User: The target is the TRAM domain of tRNA-2-methylthio-N(6)-dimethylallyladenosine synthase from Ehrlichia chaffeensis.

Target sequence: RNMIGQTCSVLFNNKKGKFDNQIIGKTEYMQSCYINTDNTNQFYNSILPIKIIDAYQNSVTGIVVN

Starting antibody Fv, numbered sequentially along each chain: VH: QVQLVQSGAEVKKPGESLKISCKGSGYDFTDHNIGWVRQKPGKGLEWVGIISLLYDSIRYSPSFQGLVTFSADKSSSTAYLQWSSLQASDTAIYYCARLGWGWNPEEESVWGQGTTVTVSS VL: QSVLTQPPSASGTPGQRVTISCSGGSSNIGVGYVNWYQQLPATAPKLLIYNAKQRPSGVSDRFSGSKSGTSASLAISGLQSVDEADYFCAAIEVDSLGWLFGGGTKLTVL

Predicted structure:
């Protein structure tokens, strides 16, 4: 299904991305979800609603809503 | 190796239709989005829209909604930008590009050479 | 429609440091997805900075990017004549899920 524009629940653990302003979570469909943000600490051990802005075969990128 | 090659320059009159092409090679064409970007003479870049080949879905910039049509032929790895009725104000260079905000934008970012479209009476 | 604002021009002499600003809002620059592009005359844009501050391989470390709040900045240190080009910022626009480009800055090396 087209995930772009949809809001998904994403679980964030302690996994940082390649960059210091990037964090990685998992969607309920087990896709990697990459977030670029200045404030990575707020994502520690949380489930957040993420609006998907781009999607690829095995990963998505998005932004936190609200 | 990864490249986007666009069709050649076009000279048209107002009211004529036009379809320009963007052929991808060196990668799996359906794994990436294709965006279209307009640059009028002496002006900056304007986002026209983007087509997701993963979902076969299209988003147009509000400024271009209803003015252009995107399509693609996955079997030939080619994306298209089309006008049903050109206007003089459509005179510009049109780029296709792999545009994305994903995990590795440096791998994503590939631009075609641009297609110059000139519309004059 | 939302706009990213850049100064229309900038200049410097060889060896100087020049900065180019890009102002937007909370629904675009403030989100954090910001790219910079260099466009040499008669060529397609080339990605110079992504994710606000990351440099692609092959791009000189004289180029750096930063972001604070709803503004982003591109800095060029050790200015060289080959840096003379147009520079554009770009950001996601949350409301449309589209791309915004700044109006561009023409950099002249004096």
């Amino acid at each position: 299904r087209n995930m772009i524009g949809q809001t998904c629940s994403v679980l964030f653990n302690n996994k940082k991305g390649k960059f210091d302003n990037q964090i990685i979570g998992k969607t309920e469909y087990m896709q990697s979800c990459y977030i670029n943000t200045d404030n990575t600490n707020q994502f520690y051990n949380s489930i957040l609603p993420i609006k998907i802005i781009d999607a690829y075969q095995n990963s998505v990128t998005g932004i936190v809503v609200n | 190796q990864v490249q986007l090659v666009q069709s050649g320059a076009e000279v048209k009159k107002p009211g004529e239709s036009l379809k320009i092409s963007c052929k991808g090679s060196g990668y799996d064409f359906t794994d990436h989005n294709i965006g279209w970007v307009r640059q009028k003479p002496g002006k900056g870049l304007e986002w026209v829209g983007i087509i997701s080949l993963l979902y076969d879905s299209i988003r147009y910039s509000p400024s271009f909604q209803g003015l252009v049509t995107f399509s693609a032929d996955k079997s030939s790895s080619t994306a298209y930008l089309q006008w049903s009725s050109l206007q003089a104000s459509d005179t510009a260079i049109y780029y296709c590009a792999r545009l994305g905000w994903g995990w590795n934008p440096e791998e994503e970012s590939v631009w075609g050479q641009g297609t110059t479209v000139t519309v004059s009476s | 429609q939302s706009v990213l604002t850049q100064p229309p021009s900038a200049s410097g002499t060889p060896g100087q440091r020049v900065t180019i600003s890009c102002s937007g809002g909370s629904s675009n620059i403030g989100v954090g997805y910001v790219n910079w592009y260099q466009q040499l005359p008669a060529t397609a844009p080339k990605l110079l900075i992504y994710n606000a501050k990351q440099r692609p391989s092959g791009v000189s470390d004289r180029f750096s990017g930063s972001k604070s709040g709803t503004s982003a900045s591109l800095a060029i240190s050790g200015l060289q004549s080959v840096d003379e080009a147009d520079y554009f910022c770009a950001a996601i626009e949350v409301d449309s899920l589209g791309w915004l480009f700044g109006g561009g800055t023409k950099l002249t090396v004096l």

Expert: All structures and binding outcomes here are model predictions, so experiments might show something different.

User: The first round is VL Y33H. The tyrosine touches target Asn36, Ile53, Thr61, Gly62 and Ile63, hydrogen-bonding to the Asn36 and Gly62 backbones. Would the variant bind weaker than the start, or stronger?

Expert: Weaker, the predictions say. Histidine keeps only a contact with Asn36, probably because it is too short and polar to span this partly hydrophobic surface. Tyrosine stays.

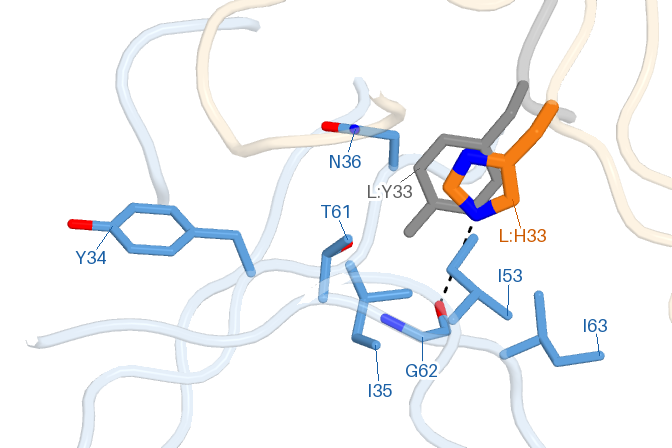
VL Y33H near target Asn36, Ile53, Thr61, Gly62 and Ile63, with the old side chain gray, the new one orange and target residues blue. Here and below, any dashes link polar atoms that lie close in one sampled model; some don't hold up in repeat predictions, and the text doesn't count them.

User: VH Glu107, in CDR-H3, has no lasting target contact. True or false: E107V would boost affinity.

Expert: True, predicted affinity rises, making this the best design so far. Valine makes no lasting contact either, though VL Leu97 gains one with target Ile53. The contacts don't really explain the gain, which may be indirect.

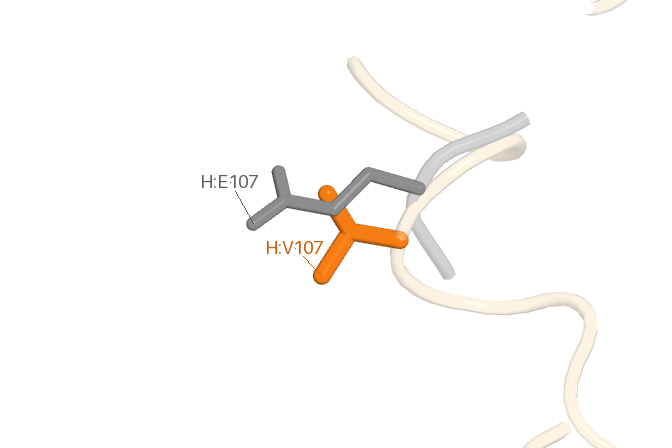
VH E107V, with no target residue close enough to draw.

User: Back at VL Tyr33, with its ring contacts and two hydrogen bonds, how does Y33F fare against the best design so far?

Expert: It is predicted to fare worse and is dropped. Phenylalanine still touches target Asn36, Ile53, Thr61 and Ile63 but loses both hydrogen bonds. Alongside the histidine result, this suggests that both the ring and its hydroxyl matter.

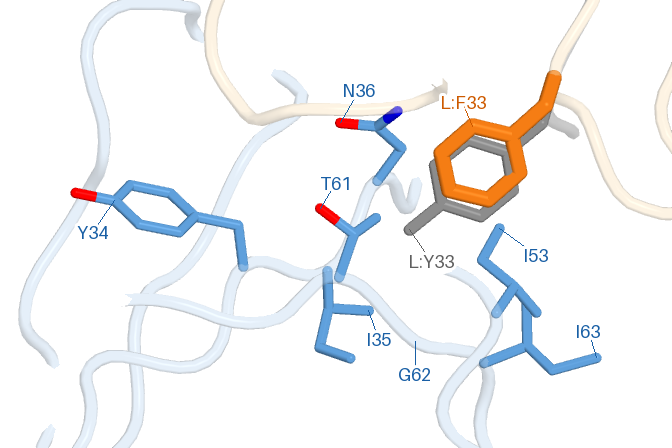
VL Y33F near target Asn36, Ile53, Thr61, Gly62 and Ile63.

User: Next is VH W103G + VL K53R. The tryptophan rests against target Tyr34, and the lysine against Asn21. Weaker or stronger?

Expert: Probably neither; predicted binding is roughly equal, so the pair is not kept. Glycine gives up Tyr34 but forms a backbone hydrogen bond to target Gln22, while arginine keeps Asn21 and adds a salt bridge to Asp38. Gains and losses may cancel.

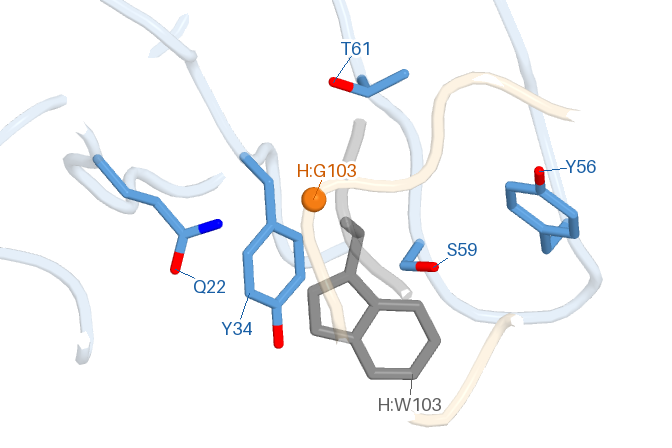
VH W103G near target Gln22, Tyr34 and Thr61.

User: VH Tyr55 lies against target Arg1, Asn2, Ile4 and Ala55, while VL Ile92 grazes Ile53. True or false: VH Y55H + VL I92E would boost affinity.

Expert: False; predicted affinity falls sharply, and the pair is discarded. The complex can no longer be modelled reliably, so the new contacts are unknown. A smaller ring or a charge beside hydrophobic Ile53 could each be costly.

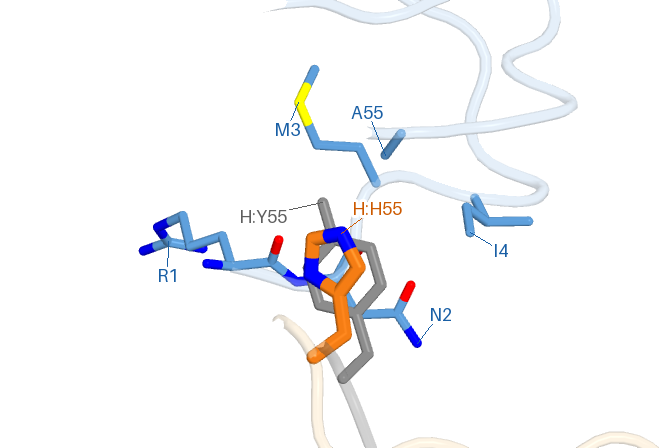
VH Y55H near target Arg1, Asn2, Ile4 and Ala55.

User: How does VH S52N + VL N51W fare? The serine has no persistent target contact, and the asparagine touches target Asn36.

Expert: It fares better in the predictions and becomes the best design so far. VH Asn52 reaches target Ile4 and hydrogen-bonds to the Ala55 backbone. VL Trp51 spreads over target Gln22, Tyr34, Ile35 and Asn36, with a backbone hydrogen bond to Asn21. Both larger side chains seem to fill unused space, though their contributions can't be separated.

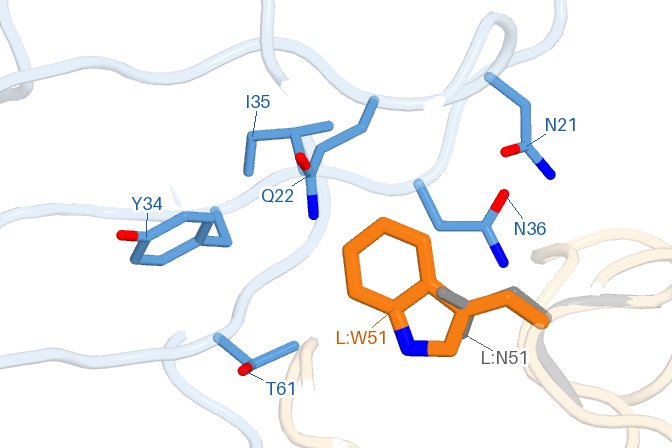
VL N51W near target Asn21, Gln22, Tyr34, Ile35 and Asn36.

User: VL Leu97, in CDR-L3, touches target Ile4, Lys51 and Ile53. Would L97W bind weaker or stronger?

Expert: Much weaker, by prediction, so leucine stays. Tryptophan touches Gly5 and Lys51 but loses both isoleucines. VH Tyr55 also loses target Ile4, and VL Val31 loses Ile63. Despite some new contacts elsewhere, the bulky ring probably disturbs a close hydrophobic fit.

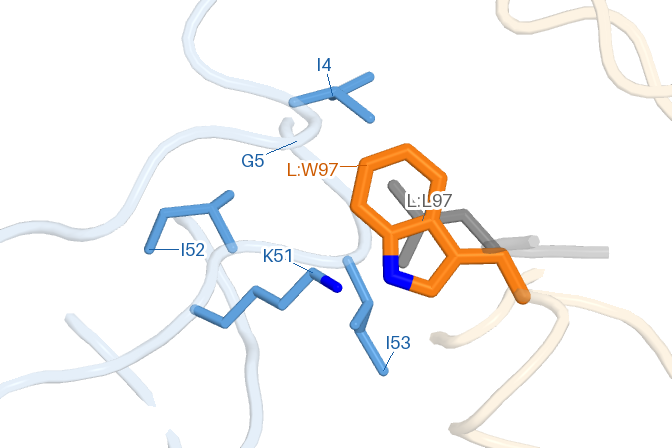
VL L97W near target Ile4, Gly5, Lys51 and Ile53.

User: In CDR-L2, VL Lys53 now forms a salt bridge with target Asp20 and touches Asn21. VL Gln54 touches Phe19 and hydrogen-bonds to Asn21. True or false: K53R + Q54Y would boost affinity.

Expert: True, computed affinity goes up, and this is now the best design so far. Arginine bridges to both target Asp20 and Asp38. Tyrosine lies against Phe19 and Asn21 and hydrogen-bonds to Asp20 and Asn21. VH Asn104 also gains contact with Phe19. A broad positive group and a polar ring plausibly suit these acidic and aromatic residues, but the credit belongs to the pair.

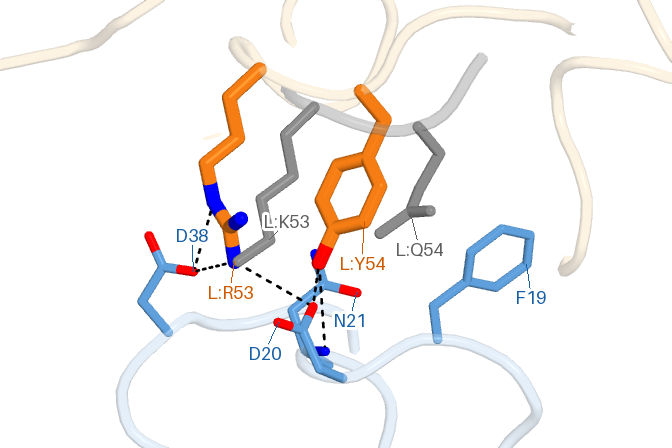
VL K53R + Q54Y near target Phe19, Asp20, Asn21 and Asp38.

User: VL Val94 touches target Ile63 and makes a backbone hydrogen bond to Lys51. How does V94L fare?

Expert: About equally, in the model, so valine stays. Leucine preserves both interactions, although VL Tyr33 loses its own contact with Ile63. A slightly larger hydrophobic group seems tolerated without adding anything.

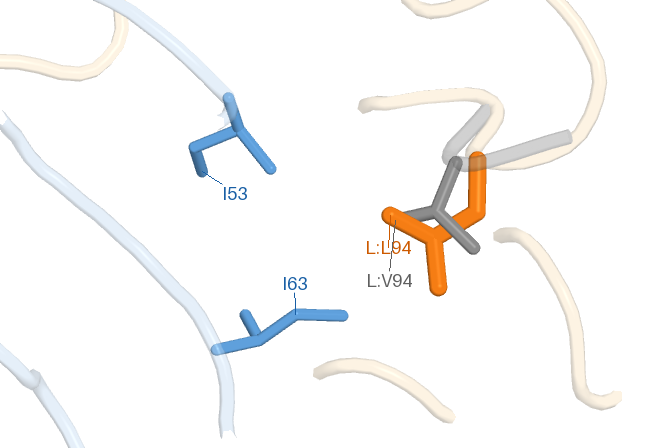
VL V94L near target Ile53 and Ile63.

User: Now VH N104L + VL V94E. The asparagine touches target Phe19, and the valine has those same links to Ile63 and Lys51. Weaker or stronger?

Expert: Far weaker, the model suggests, and neither is kept. Leucine loses Phe19. Glutamate still touches Ile63 but loses the bond to Lys51, and VH Trp101 and VH Trp103 each lose a backbone hydrogen bond. Charge beside a hydrophobic patch may hurt, but so may the CDR-H3 change.

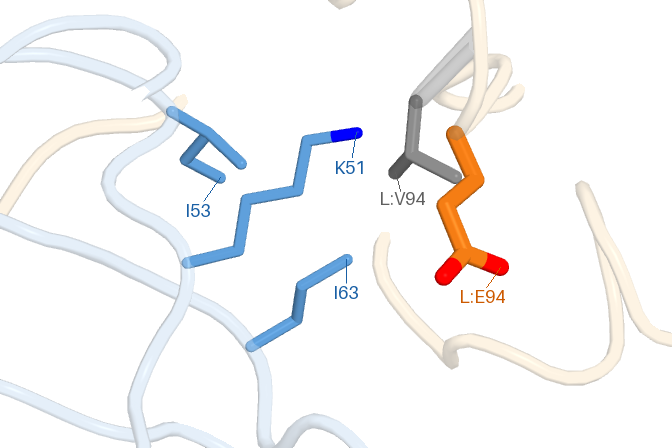
VL V94E near target Lys51, Ile53 and Ile63.

User: VH Asn33 hydrogen-bonds to target Asp54, and VH Arg59 only brushes Ile4 and Ile53. True or false: N33Y + R59K would boost affinity.

Expert: False; predicted affinity goes down, and the pair is left behind. Tyrosine merely grazes Asp54, and lysine makes no lasting contact. Target Tyr56 gains partners, but VH Asn52 loses both its interactions and VH Trp101 loses Ile53. Crowding by the new ring is one possible cause.

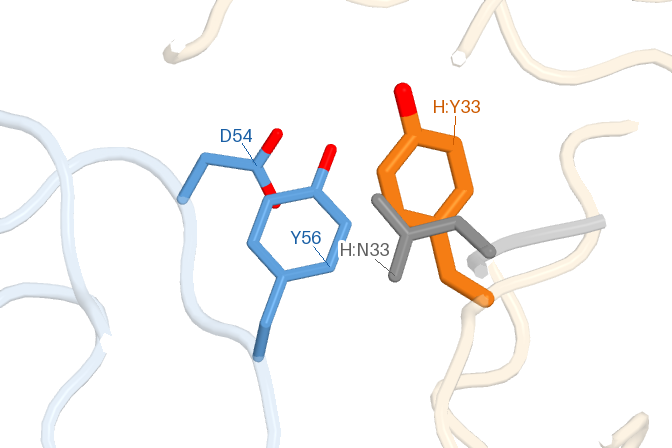
VH N33Y near target Asp54 and Tyr56.

User: How does VL V94Q fare, replacing the valine that meets target Ile63 and Lys51?

Expert: It is expected to fare worse, so valine remains. Glutamine keeps the backbone bond to Lys51 but loses Ile63. Since leucine is tolerated, polarity seems a likelier problem than size alone.

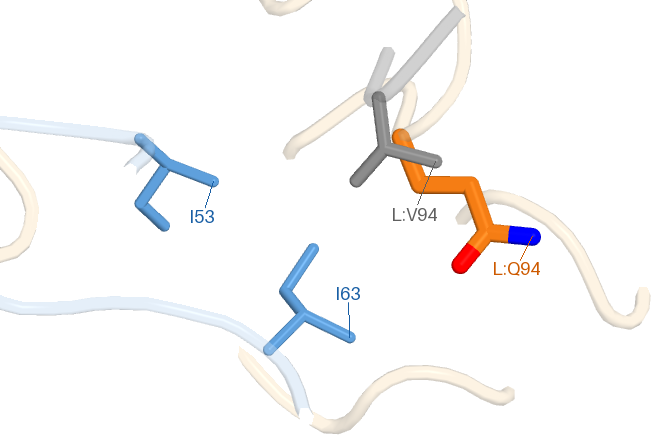
VL V94Q near target Ile53 and Ile63.

User: Consider VH Y55F + G100D. The tyrosine covers target Arg1, Asn2, Ile4 and Ala55, and the glycine makes faint contact with Asp54 and Tyr56. Weaker or stronger?

Expert: Much weaker in the predictions, so both are dropped. Phenylalanine loses only Ile4. Aspartate touches Tyr56 but sits close to target Asp54, and neighbouring VH Trp101 loses Ile53 and its bond to Thr61. Repulsion between the aspartates is plausible, though the missing hydroxyl may contribute.

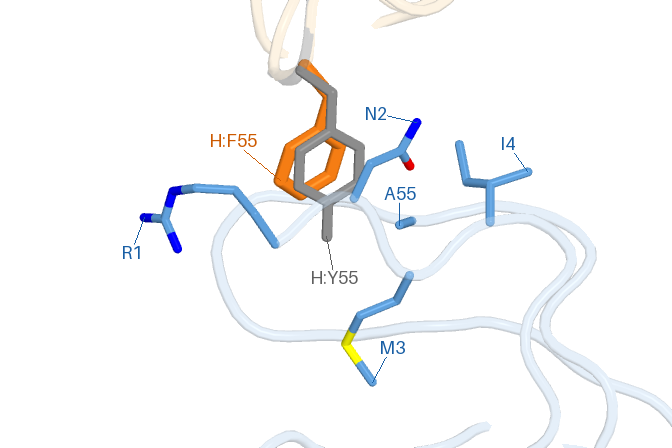
VH Y55F near target Arg1, Asn2, Ile4 and Ala55.

User: VH Thr30, in CDR-H1, hydrogen-bonds to target Gln57. True or false: T30E would boost affinity.

Expert: False; predicted affinity stays about level, and threonine is retained. Glutamate makes no lasting contact, which suggests the lost bond contributes little.

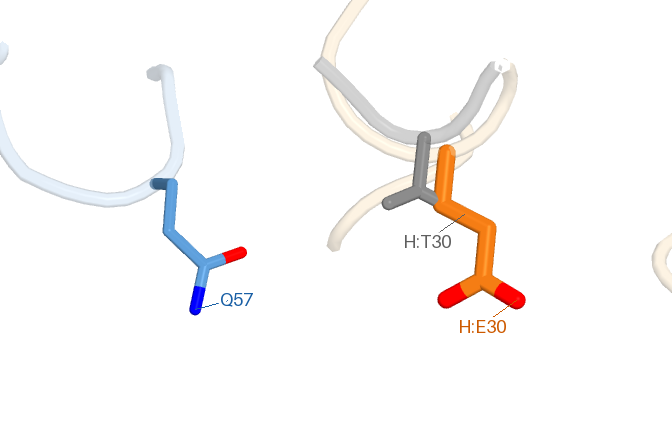
VH T30E near target Gln57.

User: How does VH Y55S + E108V fare? The tyrosine still meets target Arg1, Asn2, Ile4 and Ala55, while the glutamate skims Tyr56.

Expert: Far worse, by prediction, and it is not kept. The modelled arrangement is too uncertain to read contacts from. Losing the ring could be responsible, but every substitution of VH Tyr55 comes with another change, so its importance remains an inference.

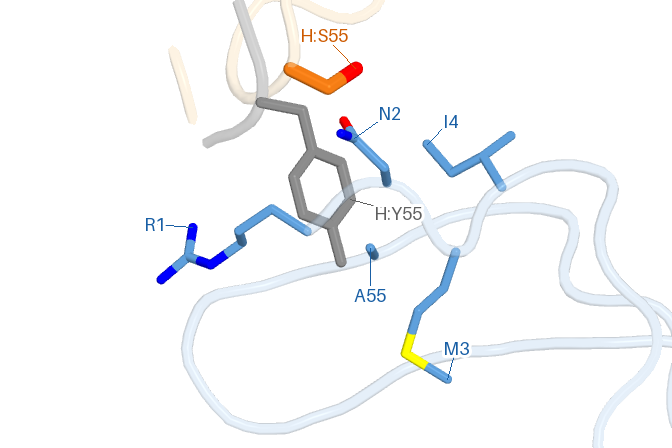
VH Y55S near target Arg1, Asn2, Ile4 and Ala55.

User: Which design is best overall?

Expert: The one from round eight, carrying VH S52N + E107V and VL N51W + K53R + Q54Y. It is predicted to bind far better than the start, with a confidently modelled interface.

Its sequence: VH: QVQLVQSGAEVKKPGESLKISCKGSGYDFTDHNIGWVRQKPGKGLEWVGIINLLYDSIRYSPSFQGLVTFSADKSSSTAYLQWSSLQASDTAIYYCARLGWGWNPEVESVWGQGTTVTVSS VL: QSVLTQPPSASGTPGQRVTISCSGGSSNIGVGYVNWYQQLPATAPKLLIYWARYRPSGVSDRFSGSKSGTSASLAISGLQSVDEADYFCAAIEVDSLGWLFGGGTKLTVL

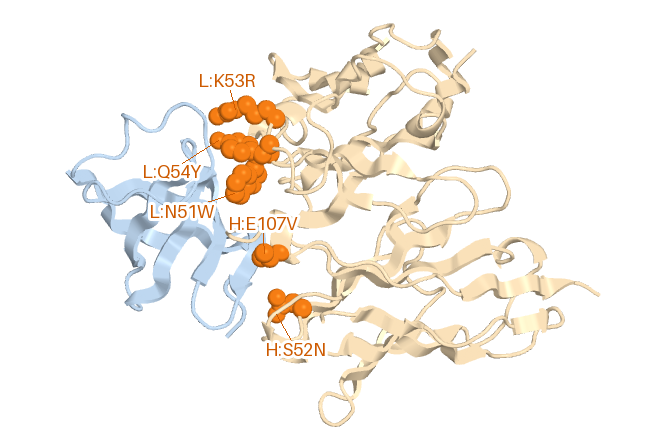
The whole final complex, with the target pale blue, the binder pale orange and side chains that differ from the start as orange spheres.

User: What does this target want from a binder?

Expert: The predictions favor close hydrophobic cover of target Ile4, Ile53 and Ile63. That means leucine at VL 97, valine or leucine at VL 94, tryptophan at VH 101, and tyrosine at VL 33, whose hydroxyl can bond to the target backbone.

Around target Phe19, Asp20, Asn21, Asn36 and Asp38, they favor aromatic rings and positive charge, supplied by VL Trp51, Arg53 and Tyr54. Near target Asp54, Ala55 and the N-terminus, they favor small hydrogen-bonding asparagines at VH 33 and 52, with tyrosine at VH 55. Valine is preferred to glutamate at VH 107, for unclear reasons.

They disfavor histidine or phenylalanine at VL 33, tryptophan at VL 97 and polar side chains at VL 94. Less certainly, since the evidence comes from paired substitutions, they disfavor replacing VH Tyr55, enlarging VH Asn33, and placing acidic groups beside target Ile53 or Asp54.